# Minibinder design against a GAF domain-containing protein

The target is a GAF domain-containing protein from Nocardia wallacei, and the sequence used may cover only one domain of it. The site is a largely helical surface that mixes hydrophobic and acidic side chains, bordered by loops and a little β-strand.

Target sequence: MSNTMHPEGSPDSHPELCGVCLRLAAAVCDTVPGQPMVGIASIEGGILYAAVASSHRAHLLEEVQLVHLRSPGHDVAAHRRPVLVADLALESQWDAAYRDEMLMLGVRSLYCHPLIPDTDTDTDIEGVVTLYAEHPGTFPVCTGDRLAPFLSTAAGTLHRIHAHRPRQDDWSPLHSIGGGIAF

Starting binder, 65 residues: MTALEKAKIAKDKAKEKVLAYLKANPDKIMAKGDPQSTKNFDKLQKEYKKNLRIYLKLLREAKKQ

In silico complex, binder last:
Amino acid sequence: MSNTMHPEGSPDSHPELCGVCLRLAAAVCDTVPGQPMVGIASIEGGILYAAVASSHRAHLLEEVQLVHLRSPGHDVAAHRRPVLVADLALESQWDAAYRDEMLMLGVRSLYCHPLIPDTDTDTDIEGVVTLYAEHPGTFPVCTGDRLAPFLSTAAGTLHRIHAHRPRQDDWSPLHSIGGGIAF
Amino acid sequence: MTALEKAKIAKDKAKEKVLAYLKANPDKIMAKGDPQSTKNFDKLQKEYKKNLRIYLKLLREAKKQ
Repeated sequence: MSNTMHPEGSPDSHPELCGVCLRLAAAVCDTVPGQPMVGIASIEGGILYAAVASSHRAHLLEEVQLVHLRSPGHDVAAHRRPVLVADLALESQWDAAYRDEMLMLGVRSLYCHPLIPDTDTDTDIEGVVTLYAEHPGTFPVCTGDRLAPFLSTAAGTLHRIHAHRPRQDDWSPLHSIGGGIAF
Repeated sequence: MTALEKAKIAKDKAKEKVLAYLKANPDKIMAKGDPQSTKNFDKLQKEYKKNLRIYLKLLREAKKQ
């Protein structure tokens, strides 16, 4: 059962997930410079939802990820592989509107990672975590390895939350495994 | 209601229209897209971007106080 008192995120965000997000933000800040921000998106019925974020700006960044079909968050959800963007100002593979909105929010680089619990099939992606930084080149390629215990905890937490929340009744039988807004 | 609160509501309404369009048009999720729906989606995204910019301007002004 979730409580609704939290600084940033959905009104229904689980307090445990908020704690995981803040601990992940602290761990990221210990490994790279520049005080990166963290957002956790939940995948429910093949759809991404903004679940929690480490700040209001991070929540808005999660929102931008959701509203664009071609965004790193949707790409990770569909392909189950991390995305590292060294400099959004130099990227051409994402839509210009996505890039402009991320730059409006002050972000130059990001690292996006799939939240897959260690217990089940590839159909059990629970969400996506995104790290956001103001400076290009903030996240090394080993970011996922350095944060592995925190990423594993986030995946497990989302799994437990999804097990206790009804979400799938309203979805058409046409939903595919691995579906999502970017898919 | 303050100007900041109005701007947040307008941004949130624009966001919900984009998300509702995505939910109602699952072919856009399949990567190939529907050409006629691309213009509709682009219009909704432009409205979101406009309202996001207004909201962010007012939010920055509120932080100076």

The binder has two helices joined by a loop. Every verdict on binding comes from scoring a predicted interface, so structures and outcomes alike are computed rather than measured. Each design mutates the reference, meaning the best design so far, and is compared with it.

## 1. K11R, D12H, R60I

K11R and D12H in helix 1, with R60I in helix 2, are predicted to be strongly damaging. In the starting binder, K11 forms a salt bridge with target E63, D12 sits near that same negative charge, and R60 grazes target M104. Keeping one positive charge and removing a repulsion looks reasonable, but the design has no reliable pose to show what goes wrong.

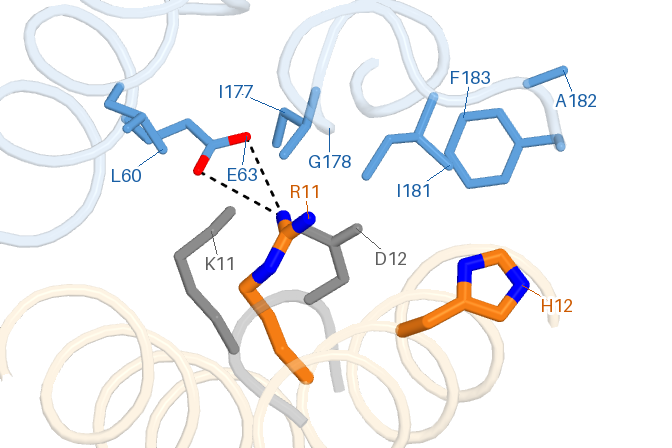
K11R and D12H near target L60 and E63, with old side chains in gray, new ones in orange and target residues in blue. These views use one predicted model apiece and draw its polar contacts as dashes; some don't hold up in repeat predictions, and the text doesn't count them.

## 2. K11L, L22F, L56V

The combination of K11L, L22F and L56V is predicted to do severe damage. Binder K11 can no longer pair with target E63 once it is leucine. Phenylalanine adds bulk where L22 rests on target L69, and valine shortens the reach of L56 toward target M104 and L105. Any of these could matter, and the binder cannot be placed with confidence.

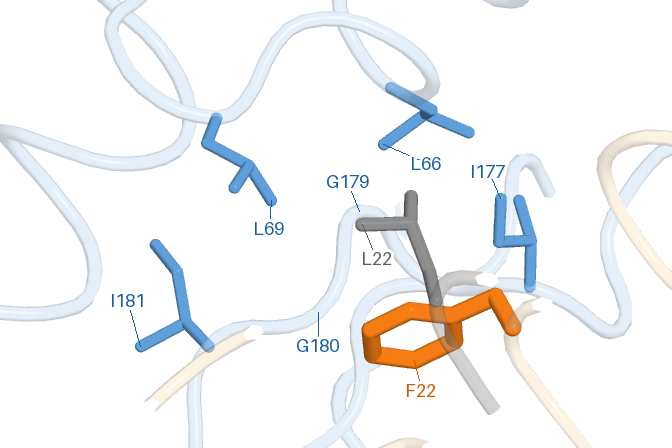
L22F with target L66, L69 and I181.

## 3. K49H

K49H, in helix 2, is predicted to be advantageous. The lysine forms a salt bridge with target D100 and lies against E101 and M104. Histidine gives up the salt bridge and instead both packs on E101 and hydrogen-bonds to it. A compact polar ring may suit this spot better than a long flexible chain, though the pose also shifts, so the gain need not be purely local. H49 is carried forward.

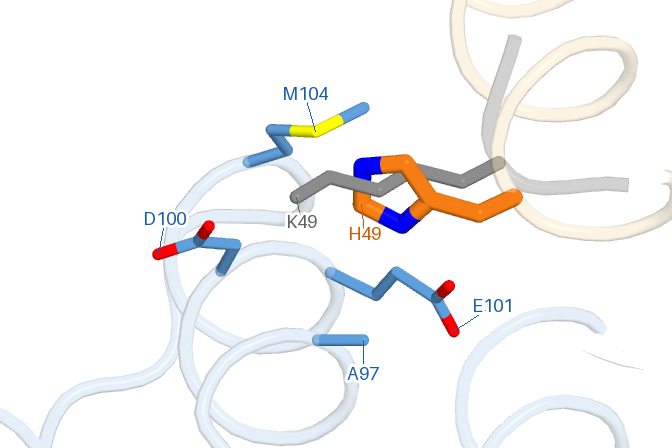
K49H among target A97, D100, E101 and M104.

## 4. L22I, K23R, P26K

Together, the helix 1 mutations L22I, K23R and P26K are predicted to be advantageous. Binder I22 keeps the leucine's contact with target L69 and adds V67. R23, like the lysine before it, only brushes target I47 and Y49, and now also skims W171 and P173. Where P26 has no lasting contact, K26 hydrogen-bonds to the backbone of target G46 and lies against L69. Binder L59 also picks up target M1.

Fuller coverage of the hydrophobic patch and the release of a helix from proline are plausible benefits, but no single mutation can take the credit. All three enter the reference.

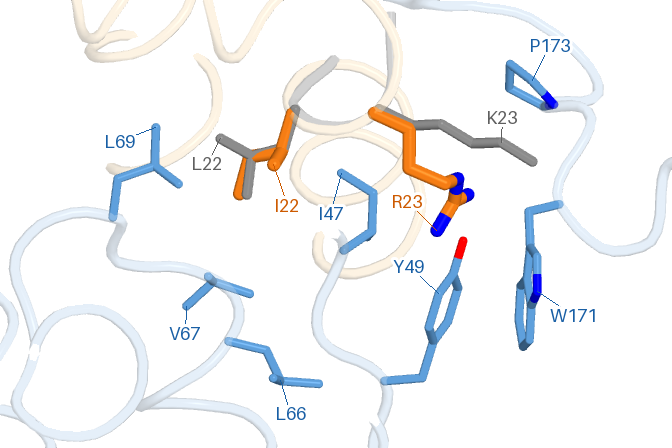
L22I and K23R near target I47, Y49, V67, L69 and W171, with the old binder overlaid on the new pose.

## 5. Q45S

Heavy damage is predicted for Q45S in helix 2. The glutamine amide hydrogen-bonds to target H68 and to the backbone of V67, whereas serine only just reaches H68. The contact between binder L59 and target M1 also disappears. Serine is still polar, so the likely problem is that it is too short to make these bonds.

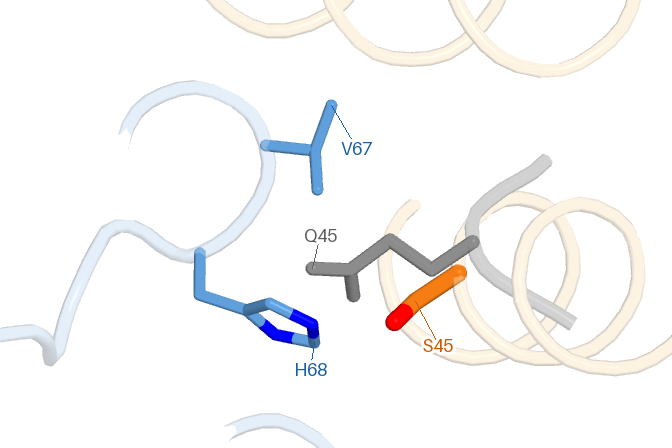
Q45S beside target V67 and H68.

## 6. I29L, G33H, K46R

I29L in helix 1, G33H in the loop and K46R in helix 2 are predicted to be very damaging as a set. Binder residue 29 stays on target L69, and residues 33 and 46 make no steady contact before or after. Elsewhere, binder K32 comes near the like charge of target R70, L59 trades target M1 for I181, and R60 meets target F183. Repulsion or the loss of a flexible loop glycine may contribute, but the contacts do not settle it.

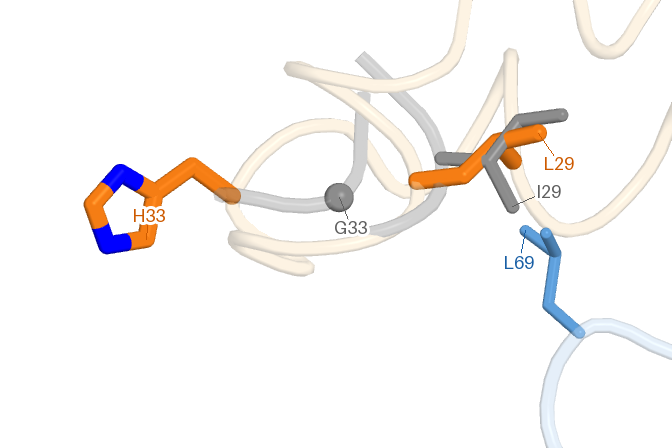
I29L and G33H, with target L69.

## 7. K63E

Near the binder's C-terminus, K63E is predicted to be tolerated. The lysine scarcely meets target M1, the glutamate has no consistent partner, and binder L59 also leaves M1. This end of helix 2 seems too peripheral for a charge reversal to matter. The reference keeps K63.

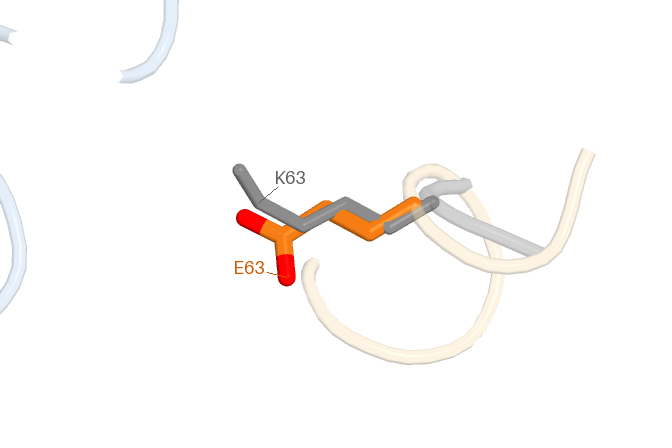
K63E, with the old binder overlaid on the new pose and no target residue close enough to draw.

## 8. L59F

The prediction for L59F is that it is tolerated. The leucine in helix 2 packs against target M1, while phenylalanine lies against target H56. There appears to be room for a ring, but exchanging partners brings no clear gain, and L59 stays.

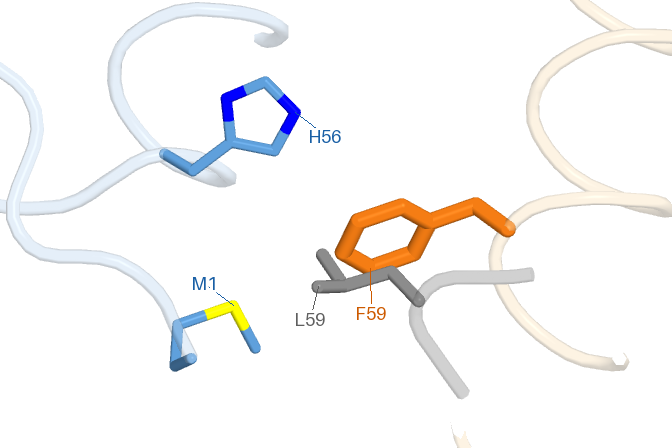
L59F with target M1 and H56.

## 9. H49A, L52G, R60K

H49A, L52G and R60K, all in helix 2, are predicted to be highly damaging. In the reference, binder H49 and L52 both cover target E101, H49 hydrogen-bonds to it, and R60 bonds to the backbone of target M104. Alanine and glycine remove most of that cover, and glycine tends to weaken helices. No dependable pose emerges, and the share of each mutation is unknown.

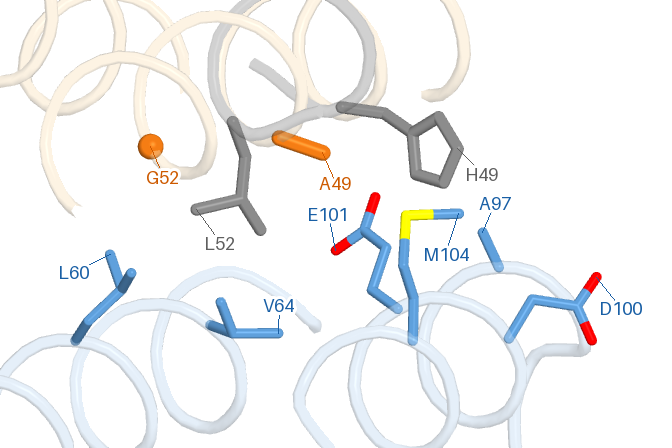
H49A and L52G near target A97, D100, E101 and M104.

## 10. R23K, K26P, H49K

Restoring three starting residues with R23K, K26P and H49K is predicted to be severely damaging. This removes the side chains that hydrogen-bond to target G46 and E101, and the model finds no convincing placement. The design differs from the start only by L22I, so that mutation alone seems unable to account for the progress made.

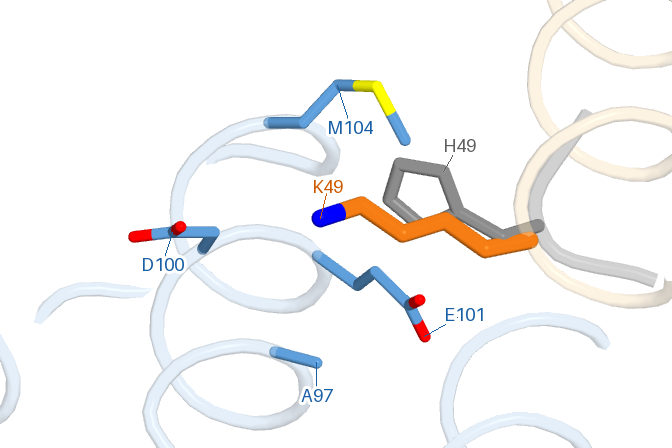
H49K with target A97, D100, E101 and M104.

## 11. L19V

Helix 1 is predicted to tolerate L19V. Binder L19 packs on target L66 and V67, while the shorter valine holds neither, and binder L59 loses target M1. Binder V18 and I22 also cover V67 in the reference, which may explain why this packing is dispensable. L19 is retained.

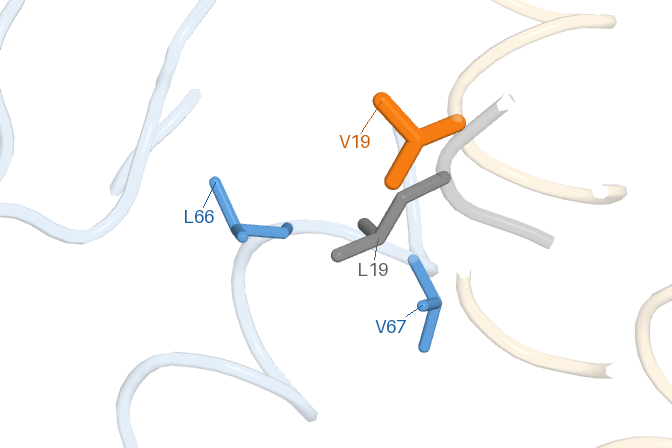
L19V next to target L66 and V67.

## 12. V18L, A20G, L56E

A design carrying V18L, A20G and L56E is predicted to suffer major damage. Binder V18 sits against target V67, but L18 only glances off V67 and E63. Residue 20 has no steady contact either way, although glycine may loosen helix 1. L56 packs on target M104 and L105, whereas E56 ends up against target I47 in a different pose. A charge is a poor match for that hydrophobic pair and may drive the move, but it is not tested alone.

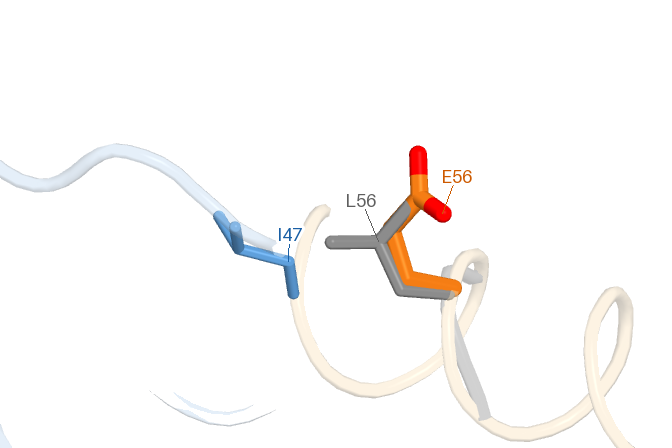
L56E with target I47, the old binder overlaid on the new pose.

## 13. D12A, Y21R, Y48R

D12A, Y21R and Y48R are together predicted to be strongly damaging. Binder D12 lies near the like charge of target E63, and Y21 has no regular target contact. Y48, in helix 2, hydrogen-bonds to E63 and packs against E63, V67 and E101. Arginine might seem suited to those glutamates, yet the pose becomes uncertain. Losing the central aromatic ring is a plausible cause, though the other mutations may contribute.

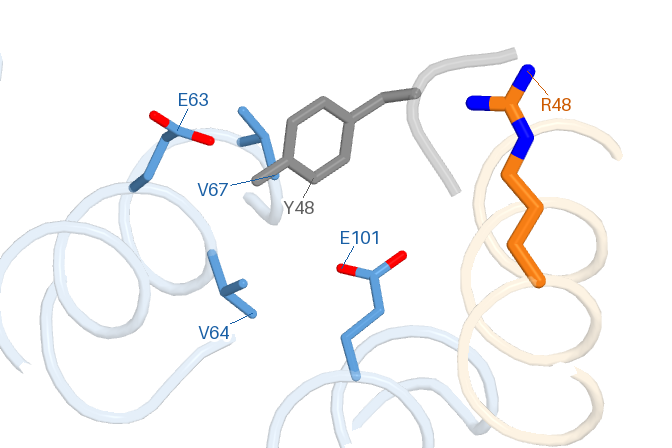
Y48R among target E63, V64, V67 and E101, with the variant overlaid on the earlier design's pose.

## 14. I29L

On its own, I29L is predicted to be tolerated. Both side chains pack on target L69, although the pose shifts and binder L59 leaves target M1. The damage in design 6 therefore probably comes from G33H, K46R or the combination. The reference keeps I29.

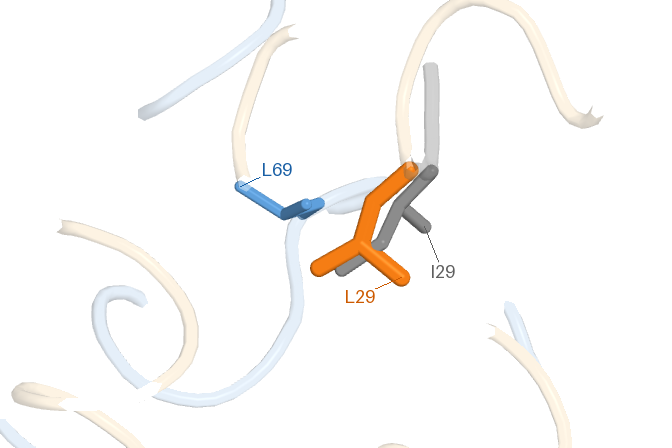
I29L beside target L69.

## 15. L59P

L59P is predicted to be damaging. Proline loses the leucine's packing on target M1 and finds no replacement. Tolerated designs also lose that contact, and phenylalanine is accepted here, so the likelier cause is distortion of helix 2 by a residue that cannot donate a backbone hydrogen bond.

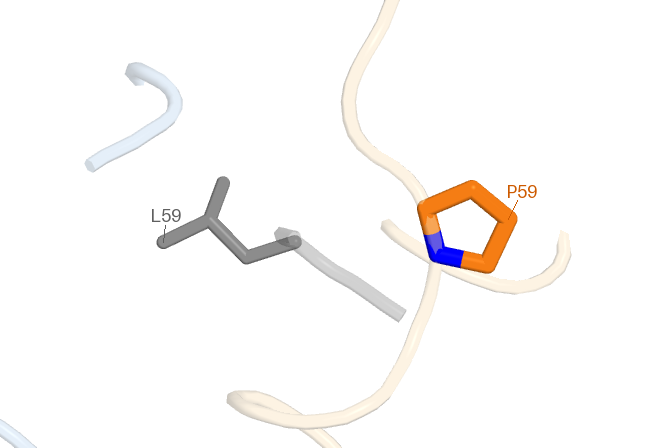
L59P, with the old binder overlaid on the new pose and no target residue near enough to show.

## 16. K17E, H49M, Y55F

For K17E, H49M and Y55F, the predicted effect is very damaging. Binder residue 17 stays clear of steady target contact. M49 packs on target A97 and E101 but lacks the histidine's hydrogen bond. F55 keeps the tyrosine's packing on target L60 but loses its bond to target H56. The pose shifts, binder Y48 and L52 come off E101, and L59 comes off M1. The lost polar bonds may help hold helix 2 in register, though their effects are not separated.

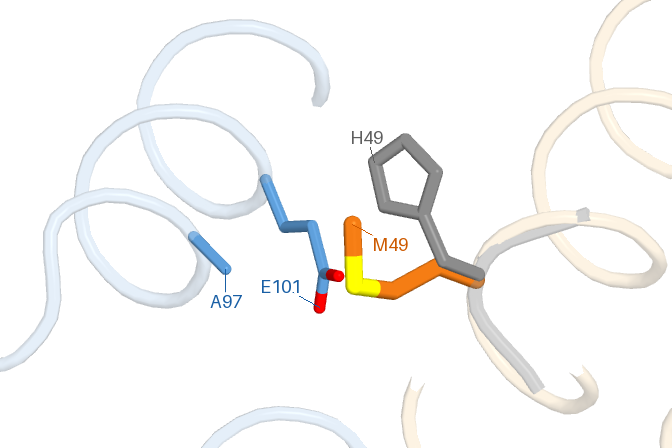
H49M with target A97 and E101, the old binder overlaid on the new pose.

## What the predictions favor

The best overall is design 4, which carries L22I, K23R, P26K and K49H. Its modelled interface is confident, and it is predicted to be far better than the start.

Final binder: MTALEKAKIAKDKAKEKVLAYIRANKDKIMAKGDPQSTKNFDKLQKEYHKNLRIYLKLLREAKKQ

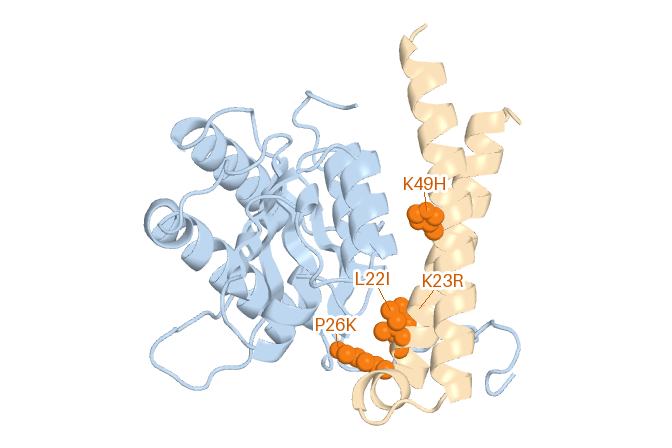
The whole final complex, with the target in pale blue, the binder in pale orange and side chains that differ from the start as orange spheres.

The predictions favor hydrophobic cover on target V67 and L69, supplied by binder V18, I22, I29, M30 and F41, and on target M104 and L105, supplied chiefly by L56. Binder K11 and K15 offer positive charge to target E63, while Y48 and L52 pack against target E101.

They also favor polar side chains with the right reach. The clearest cases, each tested singly, are glutamine over serine at binder position 45, facing target V67 and H68, and histidine over lysine at 49, facing target E101. Binder K26, Y48, Y55 and R60 add hydrogen bonds to target G46, E63, H56 and M104 respectively, though they are only changed in combinations.

Binder positions 19, 29, 59 and 63 have some latitude, and contact with target M1 appears optional. The predictions argue against shortening Q45 or putting proline late in helix 2. More tentatively, they argue against charge at 56, glycine within the helices, and removing the ring at 48 or the hydrogen-bonding groups at 49 and 55.